Substitutions in a nanobody designed against a TfoX/Sxy family protein

The target is a TfoX/Sxy family protein from Acuticoccus, or possibly one domain of it: MDEADLQDLFAPFGPVTVNRMFGGKGVWADGVMIALVAYGELYMKTDAANAPMFEGEAPFSFRRGEKTITTNLVKLPAACFDDADMLVRYAASSLEAARRSAAKKPPRRARRGVRKER

The starting nanobody, numbered sequentially like the target, is: QVQLQESGGGLVQAGGSLRLSCAASGRTDSIFAMGWFRQAPGTEREFVAAINWSDGSTYYADSVKGRFTISIDKAKNTVYLQMNSLKPEDTAVYYCAAAVGFPYGDFYVYWGQGTQVTVSS

Predicted complex (target, then binder):
């Protein structure tokens, strides 16, 4: 899934920026990362508030030594690729989850040149 | 918290080589990947190279394949970027980045302060 595909997918939701991240791609809206493309799959930001919408979908996981680390990025339901209204609801929920996460960890200080790839 | 410190930048003639280093400190046990990005004035930050911490898989931007090599020293929590056959187009601030995932929690990207690489013709 290339950058143009992602911009087309998210177009009903609103403008997104896409950048390369560690063998994958990050999808950003309003200065926060709302999704990750890794290993050919699209994972959406979740938290306790929006997790029920993603019930049954696989989370992004990776191995660290013998441990498996399971993140709060969860696979976008397949129906969202063919249903723009559903895509908008899911993307909006992920933006809100990303905003809640950012609010828990406010910037230590105001900074000029704050990086855009968070 | 993860802190990243880059070093090894500088001025080099076209065709020359540089080796960048990035040392990670803090909560490094949650890092799953590290990499390098770069930004020239008036452009967006672009991906250069990444390495997966667990299996050592590497990824490169097409513009640097065959010229740049990313490697890791797990004992020192340090990633390296060997840059060979440098071109003026490689001139940029190079940023180290670390992808960090906490168990059943947030995924973050931490950034270094950047190191300038200038390639003169």
């Amino acid at each position: 899934m290339d950058e143009a595909d992602l911009q087309d997918l998210f177009a009903p939701f609103g403008p997104v920026t896409v950048n390369r991240m560690f063998g994958g791609k990050g999808v950003w809206a309003d200065g926060v990362m709302i999704a990750l493309v890794a290993y050919g799959e699209l994972y959406m930001k979740t938290d306790a508030a929006n997790a029920p919408m993603f019930e049954g979908e696989a989370p992004f996981s990776f191995r660290r030594g013998e441990k498996t680390i399971t993140t709060n990025l969860v696979k976008l339901p397949a129906a969202c690729f063919d249903d723009a209204d559903m895509l908008v609801r899911y993307a909006a929920s992920s933006l809100e989850a990303a905003r809640r996460s950012a609010a828990k960890k406010p910037p230590r200080r105001a900074r000029r040149g704050v990086r855009k790839e968070r | 918290q993860v802190q990243l410190q880059e070093s090894g930048g500088g001025l080099v003639q076209a065709g020359g080589s540089l080796r960048l280093s990035c040392a990670a400190s803090g909560r490094t046990d949650s890092i799953f990947a590290m990499g390098w990005f770069r930004q020239a004035p008036g452009t967006e930050r672009e991906f250069v190279a990444a390495i997966n911490w667990s299996d050592g898989s590497t990824y490169y931007a097409d513009s640097v394949k065959g010229r740049f090599t990313i490697s890791i020293d797990k004992a020192k929590n340090t990633v390296y970027l060997q840059m060979n056959s440098l071109k003026p187009e490689d001139t940029a601030v190079y940023y180290c980045a670390a992808a960090v995932g906490f168990p059943y929690g947030d995924f973050y990207v931490y950034w270094g302060q950047g190191t300038q690489v200038t390639v003169s013709s």

Nothing here was measured: all structures and binding effects are computational predictions.

The first mutant, Asn52Met, alters CDR2 of a starting binder that cannot be reliably placed on the target. Its predicted binding outlook is positive, and it becomes the running best. Methionine lies against target Tyr39, whose ring probably suits a flexible, nonpolar neighbour better than a short amide.

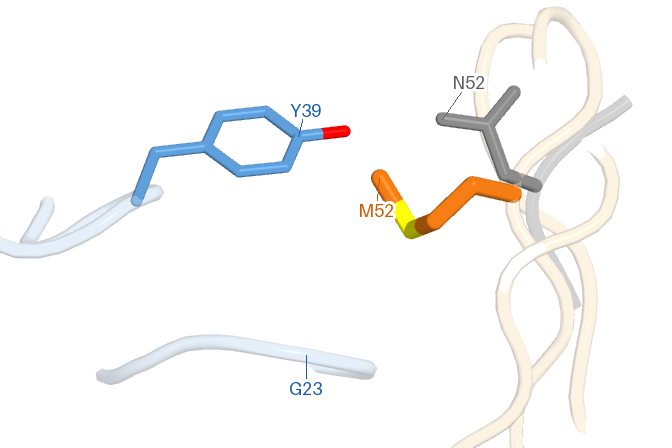
Asn52Met beside target Gly23 and Tyr39, with the old side chain gray, the new one orange and target residues blue. Throughout, dashed lines are the polar contacts of just the one model drawn; the text follows the consensus of the predictions, so the two can differ.

Tyr108Gln replaces a CDR3 ring that rests on target Lys105. The substitution is predicted to have a neutral influence on binding and is not kept. Glutamine only grazes Lys105, and a hydrogen bond between the binder's Gly105 backbone and target Asn72 disappears, apparently at little cost.

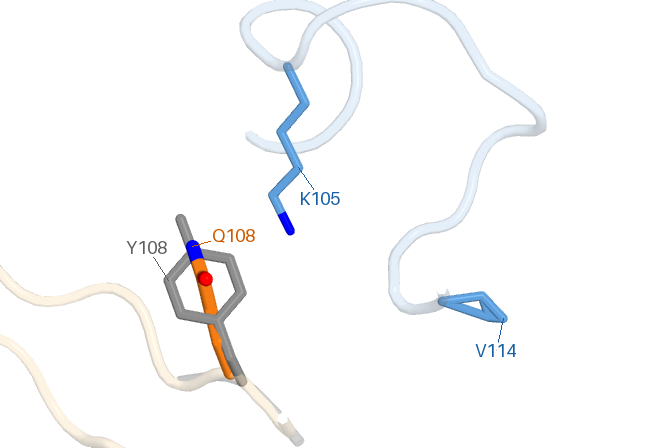
Tyr108Gln with target Lys105 and Val114.

Ala33Asp changes a CDR1 residue that sits against target Phe22. Its predicted effect is to weaken binding, and it is dropped. The binder can no longer be reliably placed, perhaps because a carboxylate sheds water with little compensation beside an aromatic ring.

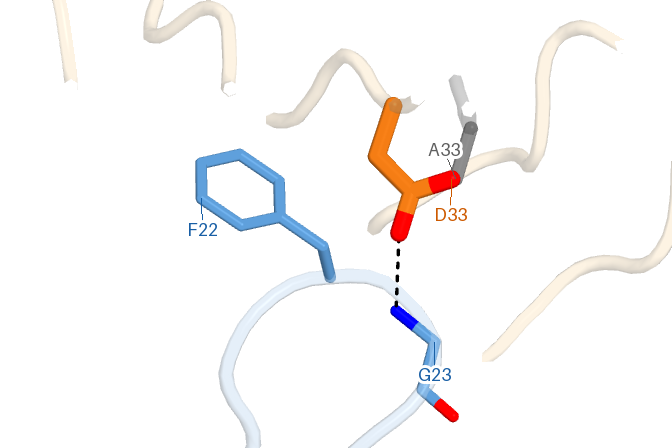
Ala33Asp with target Phe22 and Gly23.

Tyr104Asp affects a CDR3 residue that leans on target Thr70 and pairs with its backbone. The predicted outlook is negative, so tyrosine stays. The backbone of Asp104 bonds to target Asn72 instead, while binder Gly105 and Asp106 lose hydrogen bonds to that residue. The loop seems to slip out of register.

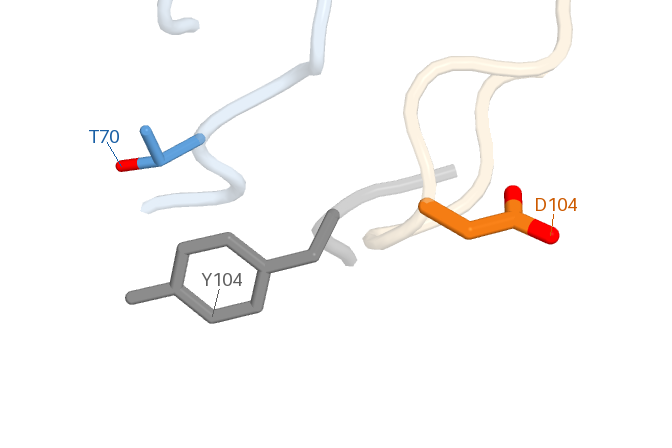
Tyr104Asp with target Thr70.

Tyr59Lys removes a CDR2 ring that covers target Gly23. It is predicted to disfavor binding strongly and is discarded. No dependable binding arrangement remains. Glycine leaves its backbone exposed, and a flat ring plausibly covers that surface better than a mobile, charged chain.

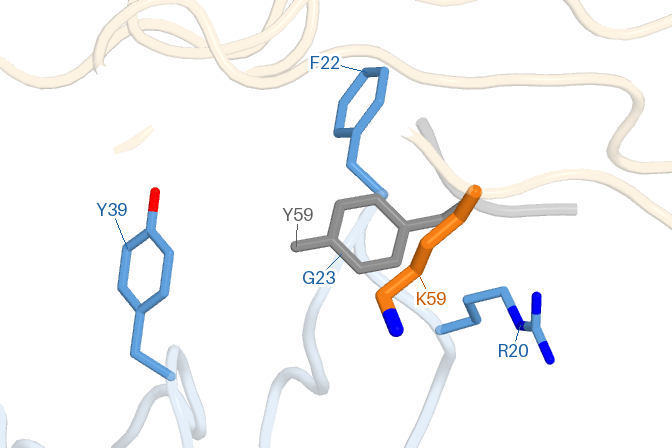
Tyr59Lys with target Arg20, Phe22, Gly23 and Tyr39.

Ala97Lys lengthens a residue at the base of CDR3 that touches target Phe22. It is expected to leave binding much as it is, and is not adopted. Lysine still meets Phe22, presumably through its hydrocarbon stem, although binder Val109 loses contact with the ring.

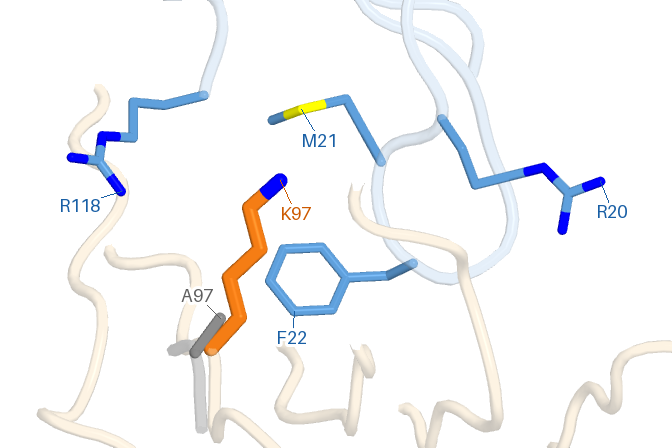
Ala97Lys with target Arg20, Met21, Phe22 and Arg118.

Phe102Asn replaces a CDR3 residue that merely brushes target Ile69, Thr70 and Thr71. The predicted outlook is strongly negative, and phenylalanine is retained. The mutant's placement becomes uncertain. Such light contacts do not explain the loss, though the ring may help shape the loop.

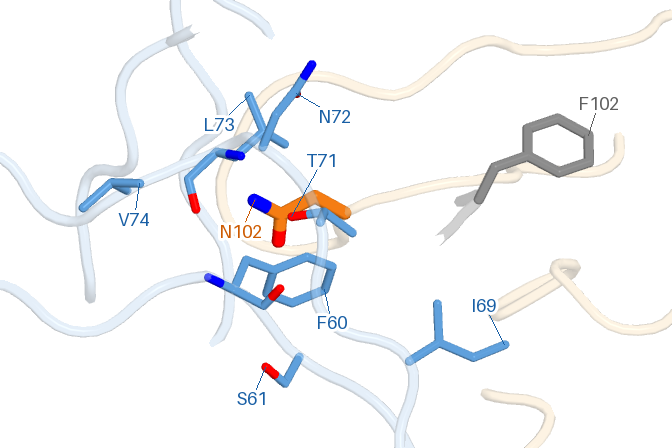
Phe102Asn, laid onto the earlier design's pose, with target residues including Phe60, Ile69, Thr71 and Leu73.

Asp106Gln neutralizes a CDR3 residue that forms a salt bridge with target Lys45 and hydrogen bonds with target Asn72 and Ser101. It is predicted to disfavor binding heavily and is set aside. The complex is no longer modelled with confidence. Glutamine can form hydrogen bonds but is longer and uncharged, so this site probably needs a compact anion.

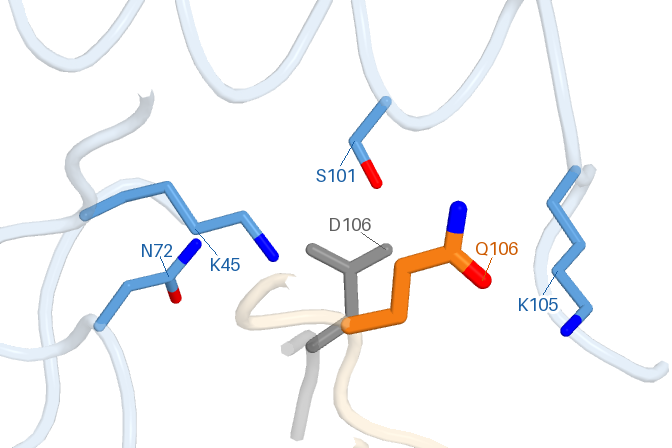
Asp106Gln with target Lys45, Asn72, Ser101 and Lys105.

Phe107Val shrinks a CDR3 side chain that contacts target Met21, Met33 and Leu73. Its predicted effect is to strengthen binding greatly, making this mutant the running best. Valine keeps only Leu73, and a hydrogen bond from the binder's Gly105 backbone to target Asn72 is lost. However, binder Val109 now reaches target Met21 and Gly113, and binder Tyr108 reaches target Pro106. A smaller hydrophobic residue may let the surrounding loop settle closer.

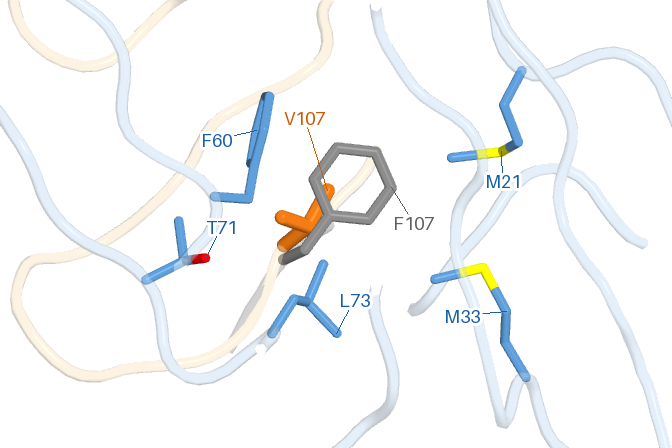
Phe107Val with target Met21, Met33, Phe60, Thr71 and Leu73.

Ala33Asp is next made in the Met52/Val107 background, where the alanine still touches target Phe22. The predicted outlook is strongly negative, and the mutant is rejected. Aspartate stays against Phe22 and hydrogen bonds to target Tyr39, but the binder shifts. Its Tyr108 leaves target Pro106 and Ala110, and its Val109 leaves target Gly113. The new bond apparently cannot offset placing a charge beside the ring.

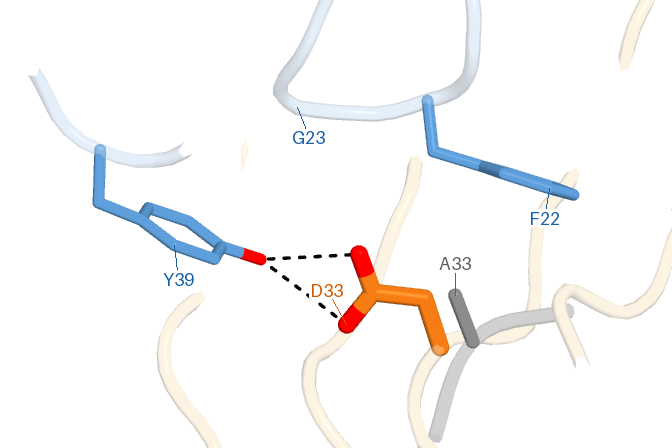
Ala33Asp with target Phe22, Gly23 and Tyr39.

Ala99Leu enlarges another CDR3 neighbour of target Phe22. It is predicted to disfavor binding and is not carried forward. Leucine keeps the Phe22 contact, and target Lys105 gains a salt bridge with binder Asp106 and a hydrogen bond with binder Tyr108. Yet Tyr108 loses target Pro106 and Ala110, and binder Val109 loses target Gly113, suggesting that the added bulk displaces the loop.

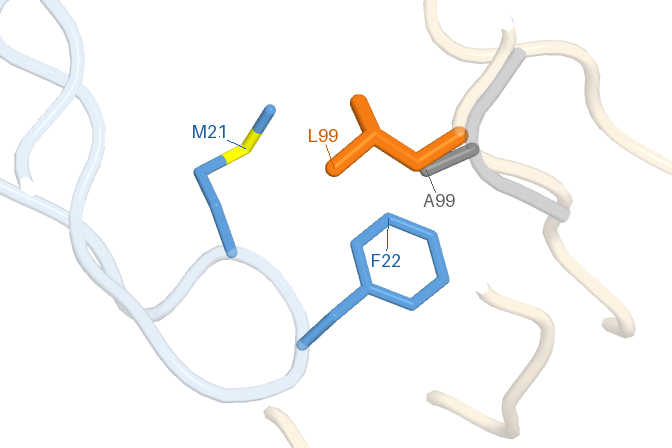
Ala99Leu with target Met21 and Phe22.

Tyr108Gln is revisited now that the binder's tyrosine lies along target Pro106, Pro107, Ala110 and Arg112, hydrogen bonding to the arginine. Here it is expected to strengthen binding, and it joins the running best. Glutamine only skims target Lys105. Binder Val109 loses target Gly113 and binder Tyr110 loses target Arg109 and Ala110, while binder Val107 gains target Phe60. Contacts with the target's probably flexible tail may be worth less than close seating on its folded body. The earlier neutral result suggests that the benefit depends on Val107.

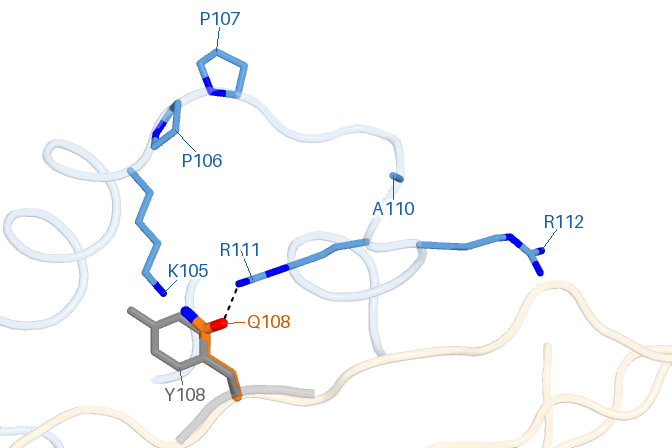
Tyr108Gln with target Lys105, Pro106, Pro107, Ala110, Arg111 and Arg112.

Tyr104Asp is tested in this background, where the binder's tyrosine still pairs with the backbone of target Thr70. The predicted outlook is strongly negative, so the running best stands. Aspartate forms a salt bridge with target Lys105 and the binder moves, bringing its Asp55 to target Tyr39 and its Asn77 to target Arg64. Binder Pro103 replaces Gly105 as the backbone partner of target Asn72, and binder Asp106 loses both Asn72 and target Lys45. Again, an acid here seems to pull the loop out of register.

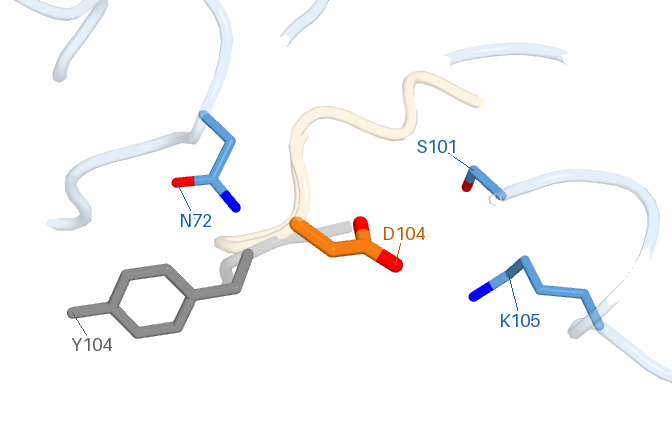
Tyr104Asp, with the old binder laid onto the new pose, near target Asn72, Ser101 and Lys105.

Phe32Ile replaces a CDR1 ring that nestles against target Phe60 and Phe62. It is predicted to disfavor binding sharply and is not kept. The binder loses its well-defined position. Isoleucine is also hydrophobic, so the aromatic pair probably calls for a ring's shape and reach.

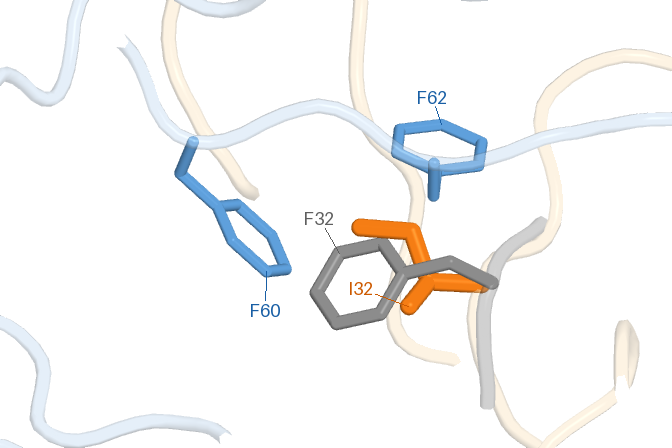
Phe32Ile with target Phe60 and Phe62.

Ala99Leu is repeated with Gln108 in place, the binder's alanine still adjoining target Phe22. Its predicted effect is to weaken binding, and alanine stays. Leucine touches Phe22, but binder Val107 parts from target Phe60. In both backgrounds, the larger side chain appears to disturb CDR3's fit.

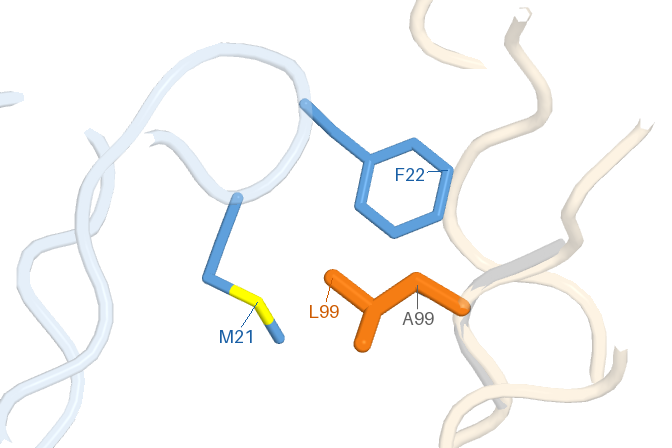
Ala99Leu with target Met21 and Phe22.

Met52Arg exchanges the binder methionine that lies against target Tyr39. The predicted outlook is negative, and methionine is kept. Arginine preserves the contact and adds a hydrogen bond to Tyr39, which may not repay the partial burial of its charge. Methionine's advantage over asparagine likewise suggests a nonpolar preference.

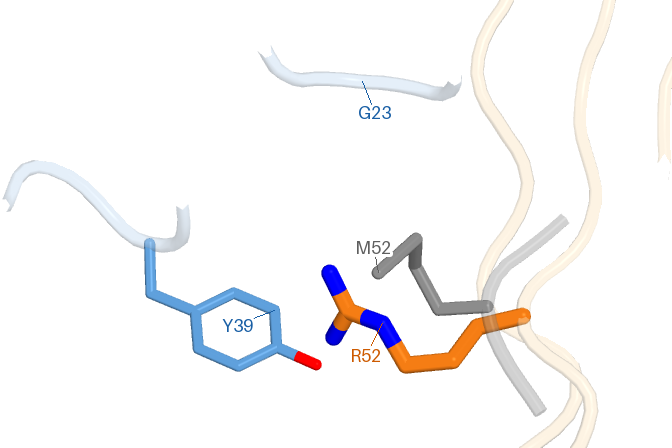
Met52Arg with target Gly23 and Tyr39.

The best design overall is Asn52Met/Phe107Val/Tyr108Gln, which has a confidently modelled interface and is predicted to bind far better than the starting nanobody: QVQLQESGGGLVQAGGSLRLSCAASGRTDSIFAMGWFRQAPGTEREFVAAIMWSDGSTYYADSVKGRFTISIDKAKNTVYLQMNSLKPEDTAVYYCAAAVGFPYGDVQVYWGQGTQVTVSS

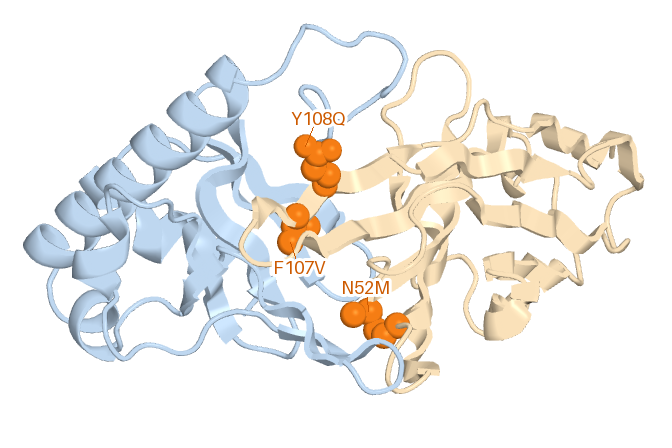
The final complex, with the target pale blue, the binder pale orange and side chains that differ from the start as orange spheres.

The predictions favor a binder that encloses target Phe22 with nonpolar residues: Ala33, Phe47, Ala50, Ala97, Ala99 and Val109. Positions 33 and 99 do best as alanine among the residues tried, whereas 97 tolerates lysine. Rings are favored at binder position 32, against target Phe60 and Phe62, at 59, over target Gly23, and, for less clear reasons, at 102. Target Tyr39 is best matched by methionine at 52, and target Phe60 and Leu73 by a compact valine at 107, with glutamine then preferred at 108.

The modelled polar anchors are the backbones of binder Tyr104 and Gly105, paired with target Thr70 and Asn72, and binder Asp106, which engages target Lys45, Lys105, Asn72 and Ser101. The CDR1 backbone also bonds to target Arg64, though those bonds are not directly tested. The predictions argue against introducing charge at binder positions 33, 52, 59 or 104, removing it at 106, adding bulk at 99, or pursuing contacts with the target's tail at the expense of its folded surface.